Scientist: The target is a HicB-like antitoxin domain-containing protein from Bacteroidota, possibly just one domain of it: MSKVVDSRNSVILEKTDEGYSAYLPDLPGCISTGRTIAEIKSNIKDAIDFHIEGMRIENMPIPGKFDREFDLSFKMDVASLFEWFSGILTKSGVSRLTGMNQSLISQYVSGSKSPSGKQTKRIERALHNLGQELLEIEL

The starting design is a nanobody: EVQLVESGGGVVQPGGSLRLSCVASRITIRSHFMAWYRQTPGNQRDWLATISLRSRTHYADSVKGRFTVSRDNAKNTVYLQMNSLRPEDTALYYCRDENNGYWGQGTLVTVSS

This is the structural model for those sequences.
């Protein structure tokens, strides 16, 4: 089977003190903020529409992946994600959750090492699994 | 009273290097997307580079490999290192705080033999 290339438009999320910031590398100057993941996903769609309309008014070329219905892929770099967790989970907690060495976790947080795509997916699966388990719990 | 002040522009020969600085006052840029643009007379401002709050960088194709954006949050400053300058890089260079839309007043870079 051939390698599938993700053709969706990447939206980069970064955690802020007040929530999240969003940026599209392929549409410079298009950013948005939001307090929750749901809010930022909605706000960035509005920001893209506004940005594209402005480009049309100025007769600027629209990148092809934005001139029809488009899909967004929301990504957060691992260092930003782990900084967010530093107020919630300890490095040992993250290590236990992911099965990764604490020293490696520290390197990802500091940026001295970047996780591979496989390691990124491993982290993602661990977090998704935790979330699903928590949803099954009533107090 | 928010100000972004660019400096470091000047006259250089083709192939030369310059380092631009953008110092922010009355606003903290630590959590903001910061960007560099340039403008020639009669034209729109062209985006060059963006640096995220986590120091992830993105560049326009025309400057990729030659320009490097960086930040020093302790000094509330963003930099643009420009190497291998060409006559077509001659322009007024602006920094912008993308979160609030504030622009600096610009610093002039002239590349001529």
């Amino acid at each position: 089977m051939s390698k599938v290339v993700d053709s969706r438009n990447s939206v980069i999320l970064e955690k802020t003190d007040e929530g999240y910031s969003a940026y599209l590398p392929d549409l410079p100057g298009c950013i948005s903020t939001g307090r929750t993941i749901a809010e930022i996903k909605s706000n960035i769609k509005d920001a893209i529409d506004f940005h594209i309309e402005g480009m049309r008014i100025e007769n600027m070329p629209i990148p092809g992946k934005f001139d029809r219905e488009f899909d967004l892929s929301f990504k957060m770099d691992v260092a930003s994600l782990f900084e967010w967790f530093s107020g919630i989970l300890t490095k040992s907690g993250v290590s236990r959750l992911t099965g990764m060495n604490q020293s490696l976790i520290s390197q990802y947080v500091s940026g001295s090492k970047s996780p591979s795509g496989k390691q990124t997916k491993r982290i993602e699966r661990a977090l998704h699994n935790l979330g699903q388990e928590l949803l099954e719990i009533e107090l | 009273e928010v100000q972004l002040v660019e400096s470091g522009g000047g006259v250089v020969q083709p192939g030369g290097s310059l380092r631009l600085s953008c110092v922010a006052s009355r606003i903290t840029i630590r959590s903001h997307f910061m960007a560099w643009y340039r403008q020639t007379p009669g034209n729109q401002r062209d985006w060059l580079a963006t640096i995220s709050l986590r120091s992830r960088t993105h560049y326009a194709d025309s400057v990729k490999g030659r320009f490097t954006v960086s930040r020093d949050n302790a000094k509330n400053t963003v930099y643009l290192q420009m190497n291998s300058l060409r006559p077509e890089d001659t322009a007024l260079y602006y920094c912008r705080d993308e979160n609030n839309g504030y622009w600096g007043q610009g610093t002039l870079v002239t590349v001529s033999s």

How does it sit?

Colleague: Nothing here has been made or tested; structures and outcomes alike are computed. Numbering runs sequentially along each chain, without an antibody scheme. In CDR2, the binder's Ser52, Leu53 and Arg54 hydrogen-bond to the target's strand residue Glu14, while Arg54 and Arg56 form salt bridges with its Glu83 and Asp77. The binder's Phe33, Trp47, His58 and Asn99 rest against target Ser21, Tyr23, Pro25, Pro28 and Ile31.

Scientist: What does the first substitution, T50L in CDR2, do?

Colleague: It underperforms in silico, so the start remains the parent sequence. The binder's Thr50 has no consistent target contact, and leucine leaves the placement uncertain. A larger side chain may not fit here.

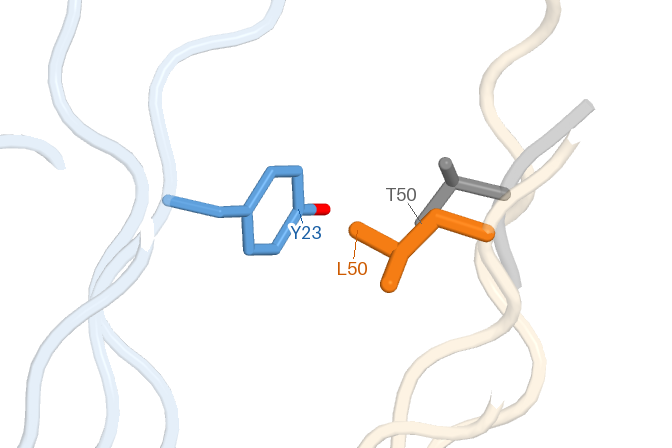
T50L near target Tyr23, with the old side chain gray, the new one orange and target residues blue. Dashes in these pictures mark polar contacts in a single prediction; the text goes by what most predictions agree on, which may be fewer bonds.

Scientist: And R54W, further along that loop?

Colleague: Computed binding goes down sharply, and the parent stays. Arginine pairs with target Glu83, touches Ser80 and hydrogen-bonds to the backbone of Ala79. Tryptophan yields no reliable pose, probably because a bulky neutral ring suits this acidic patch poorly.

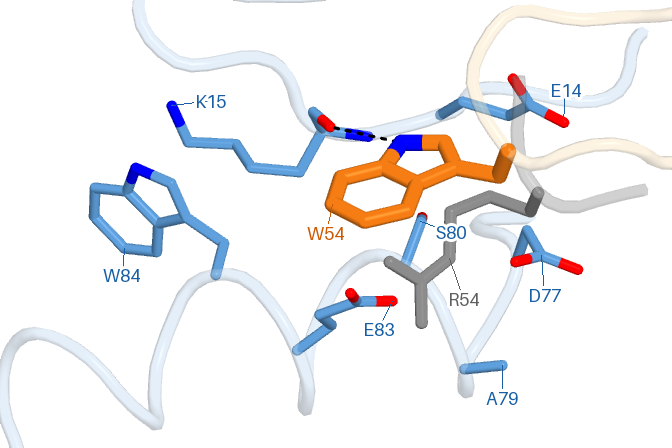
R54W with target Glu14, Ala79, Ser80 and Glu83.

Scientist: What about L53F next door?

Colleague: Predicted binding is about the same, so it is not kept. Phenylalanine retains the backbone hydrogen bond to target Glu14 but leans on Thr16 instead of Glu14, apparently an even trade.

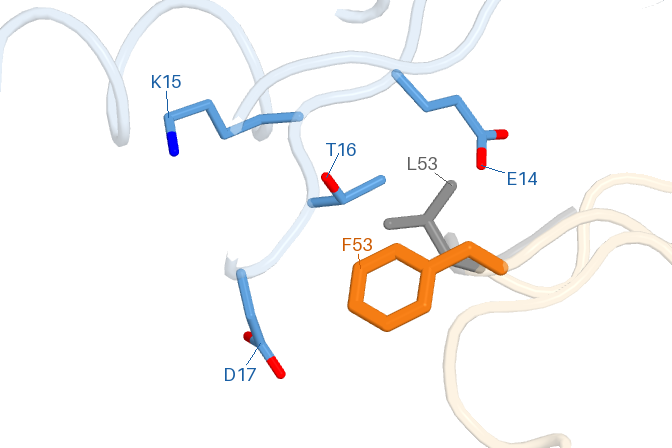
L53F with target Glu14 and Thr16.

Scientist: This step combines T28S in CDR1 with L53I and R54K. How does it fare?

Colleague: It comes out ahead in the prediction and becomes the parent sequence. Binder position 28 has no steady contact either way. Ile53 touches target Thr16 and gives up Glu14. Lys54 keeps Glu14 and the Glu83 salt bridge but loses Ala79 and Ser80. These contacts don't explain the gain, and no single substitution can take credit.

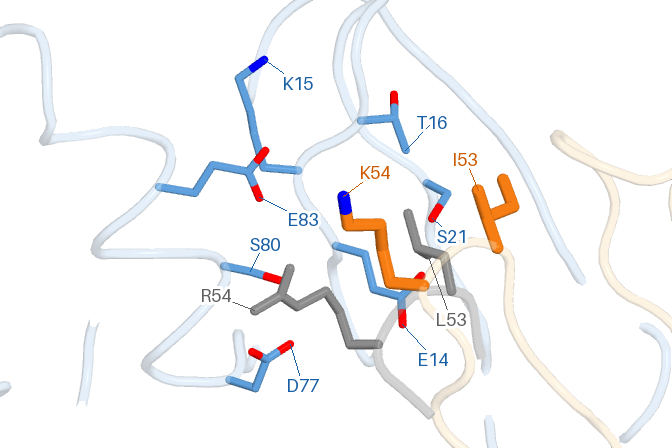
R54K and L53I with target Glu14, Thr16 and Glu83.

Scientist: What happens with S52R in CDR2?

Colleague: It is expected to be a much weaker binder and is dropped. Serine hydrogen-bonds to target Glu14, whereas arginine gives no dependable pose. Its charge complements glutamate, but there is probably too little room.

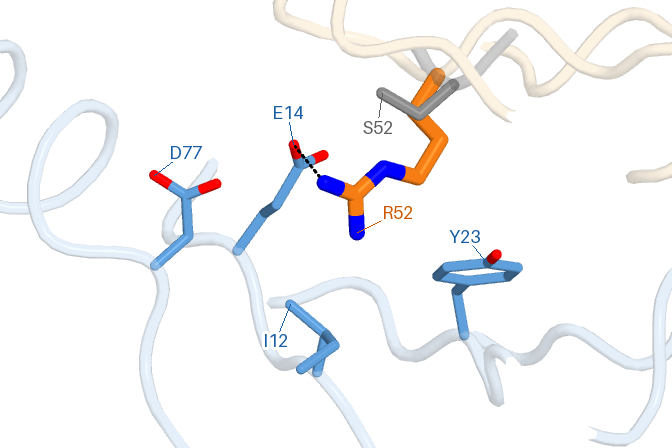
S52R with target Glu14 and Tyr23.

Scientist: And T50L, R56K and H58E together, all in CDR2?

Colleague: That design falls far behind in the prediction, leaving the parent unchanged. In this parent, Thr50 hydrogen-bonds to target Tyr23, His58 touches the same ring, and Arg56 pairs with Asp77. The variant cannot be placed confidently. T50L already hurt on its own, but the other two substitutions' shares are unknown.

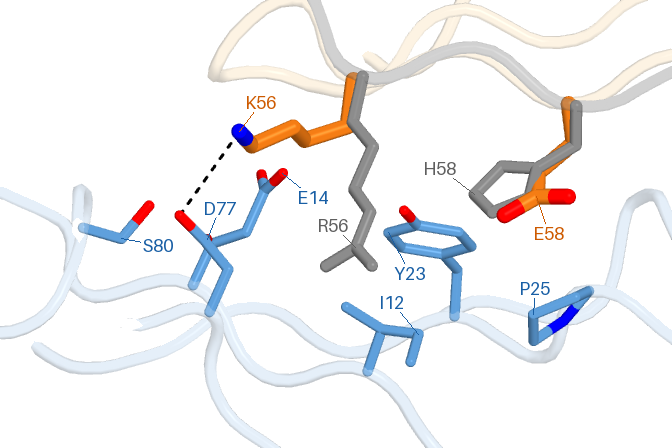
R56K and H58E with target Tyr23, Pro25 and Asp77.

Scientist: How about R30K in CDR1?

Colleague: Computed binding holds level, and arginine stays. It only grazes target Asp17, and lysine makes no lasting contact, so little seems at stake. The binder's Asn99 also loses touch with target Ile31.

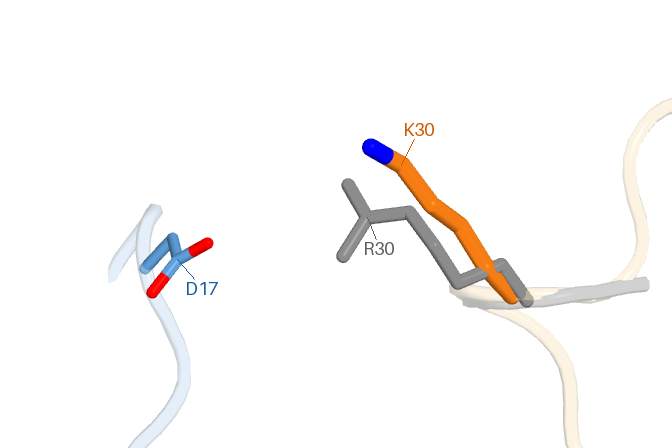
R30K with target Asp17.

Scientist: What does H58Y do in CDR2?

Colleague: It performs much like the parent in silico and is not adopted. Histidine lies against target Tyr23; tyrosine reaches Pro25 too, without evident benefit.

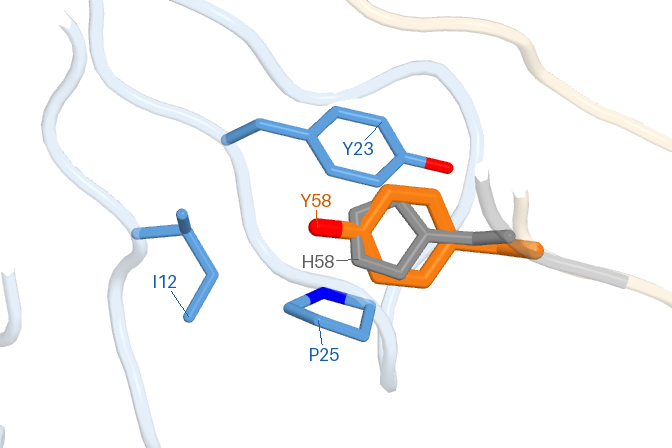
H58Y with target Tyr23 and Pro25.

Scientist: And K54R, restoring the arginine?

Colleague: It is predicted to bind about as well, so lysine remains. Both keep the backbone hydrogen bond to target Glu14 and the salt bridge with Glu83. Either positive side chain seems to serve, which suggests R54K did not drive the earlier gain.

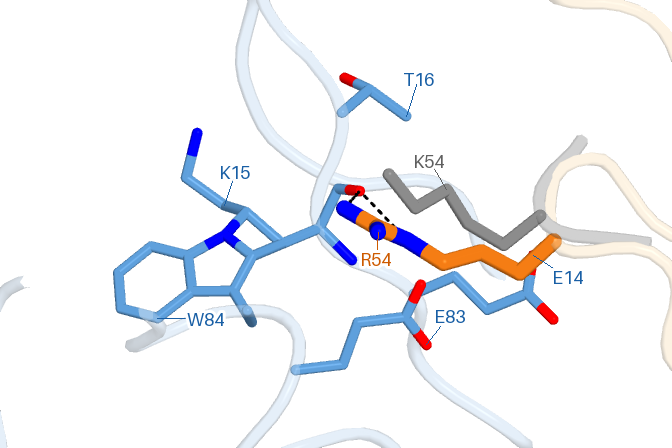
K54R with target Glu14 and Glu83.

Scientist: What about T50I?

Colleague: Computed binding goes down, and the parent stands. Threonine's hydrogen bond and close contact with target Tyr23 disappear. Isoleucine merely brushes target Ile31, though the binder's Ser52 now touches Tyr23. Taken with leucine, this suggests the position prefers something small and polar.

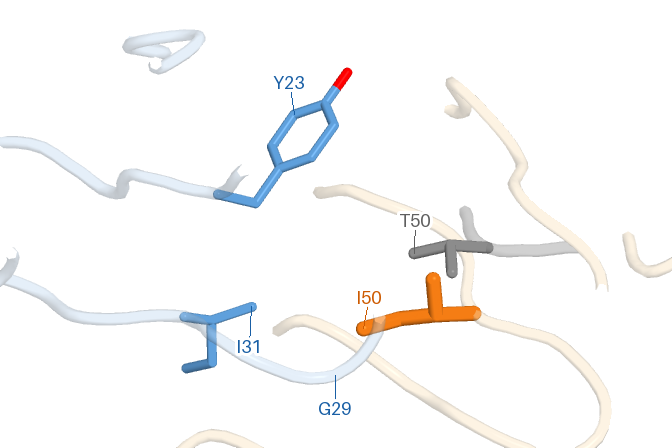
T50I with target Tyr23 and Ile31.

Scientist: How do K54R and H58M fare with E98Y in CDR3?

Colleague: The prediction is essentially a tie, so none carries forward. Arg54 adds contact with target Ser80, and Met58 adds Pro25. Tyr98 keeps glutamate's contact with target Gly29 and reaches Ile31, which the binder's Asn99 lets go. The extra contacts bring no net benefit.

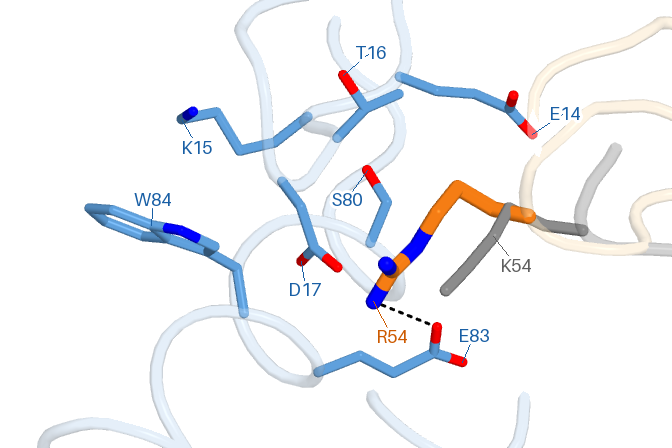
K54R with target Glu14, Ser80 and Glu83.

Scientist: And I53K?

Colleague: It underperforms badly in silico and is discarded. Isoleucine rests against target Thr16, while lysine leaves no trustworthy pose. With leucine, phenylalanine and isoleucine all tolerated, this spot seems to favor a nonpolar side chain despite the acidic residues nearby.

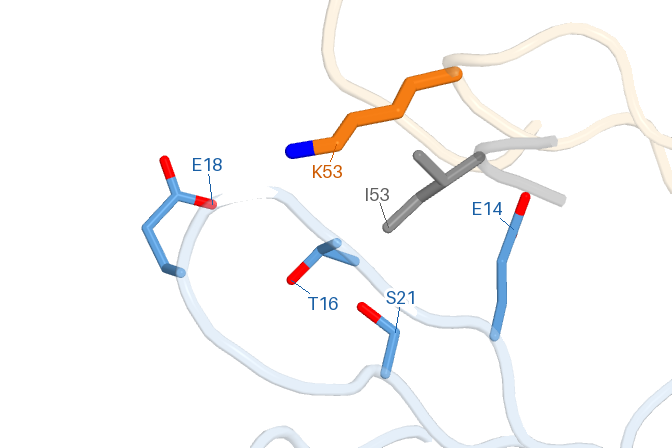
I53K with target Glu14, Thr16 and Glu18.

Scientist: What does F33H do in CDR1?

Colleague: It is predicted to bind better and becomes the parent sequence. Phenylalanine lies against the target's strand residues Ser21, Tyr23 and Ile31. Histidine keeps the latter two and hydrogen-bonds to Ser21, so a polar ring probably matches this mixed surface better. The binder's Ser52 also gains contact with target Tyr23, while Ile53 leaves Thr16.

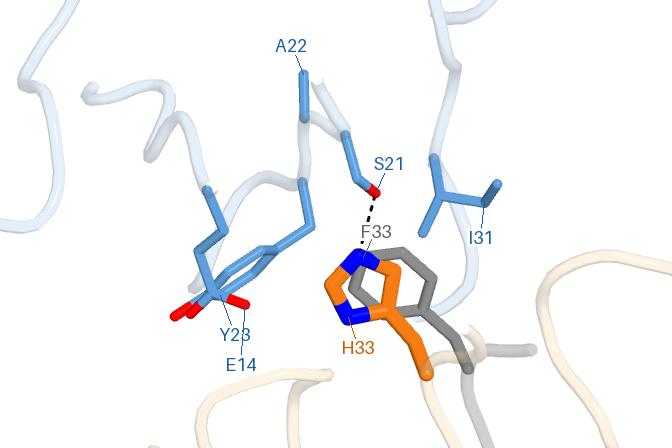
F33H with target Ser21, Tyr23 and Ile31.

Scientist: And S52H?

Colleague: It is predicted to bind far worse, so serine stays. Serine hydrogen-bonds to target Glu14 and touches Tyr23; with histidine, the pose is unresolved. As with arginine, crowding is the likely cause.

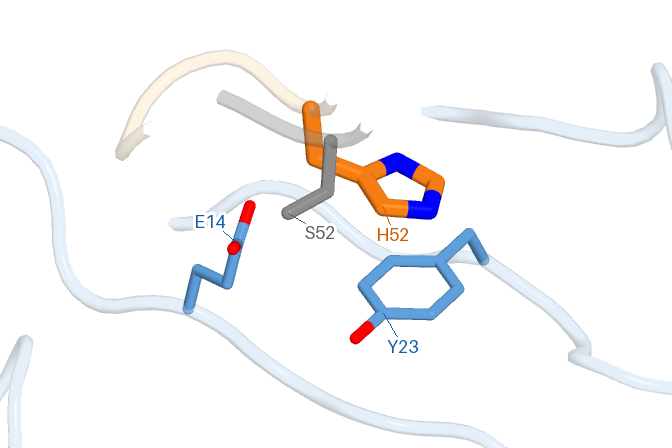
S52H with target Glu14 and Tyr23.

Scientist: What about S31E in CDR1?

Colleague: It outperforms the parent in silico and replaces it. Serine has no regular target contact. The longer glutamate reaches the target's loop residues Thr16 and Asp17 and hydrogen-bonds to Asp17's backbone. That also brings two negative charges close, but the new contacts apparently outweigh the repulsion. The binder's Arg30, which forms a salt bridge with Asp17 in this design, may soften it.

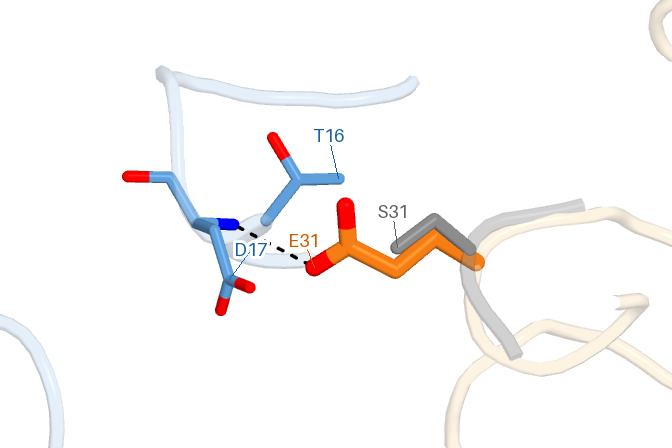
S31E with target Thr16 and Asp17.

Scientist: Which design is best overall?

Colleague: The one carrying T28S, S31E, F33H, L53I and R54K: EVQLVESGGGVVQPGGSLRLSCVASRISIREHHMAWYRQTPGNQRDWLATISIKSRTHYADSVKGRFTVSRDNAKNTVYLQMNSLRPEDTALYYCRDENNGYWGQGTLVTVSS

It is expected to be a much stronger binder than the start, though its modelled interface is only moderately certain.

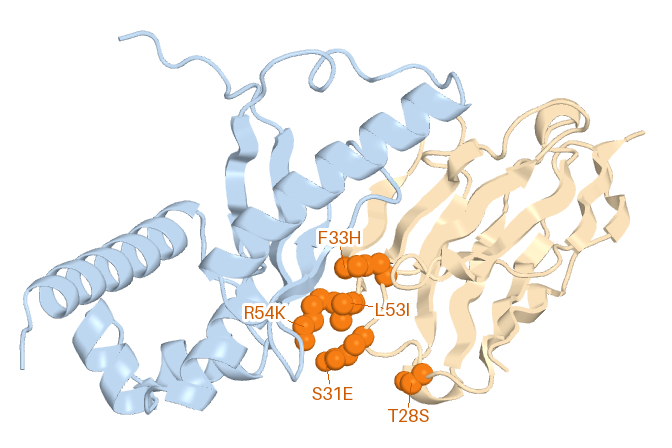
The whole final complex, with the target pale blue, the binder pale orange and side chains that differ from the start as orange spheres.

Scientist: So what does this target want from a binder?

Colleague: The predictions favor a close-fitting CDR2: threonine at 50 near target Tyr23, serine at 52 bonding to Glu14, a nonpolar residue at 53, and lysine or arginine at 54 for Glu83. Arg56 pairs with target Asp77, though it is never varied alone, and position 58 accepts histidine or tyrosine against Tyr23. In CDR1, they favor histidine at 33 for target Ser21 and glutamate at 31 reaching Thr16 and Asp17. They argue against larger hydrophobic residues at binder position 50, bulk at 52, lysine at 53 and tryptophan at 54.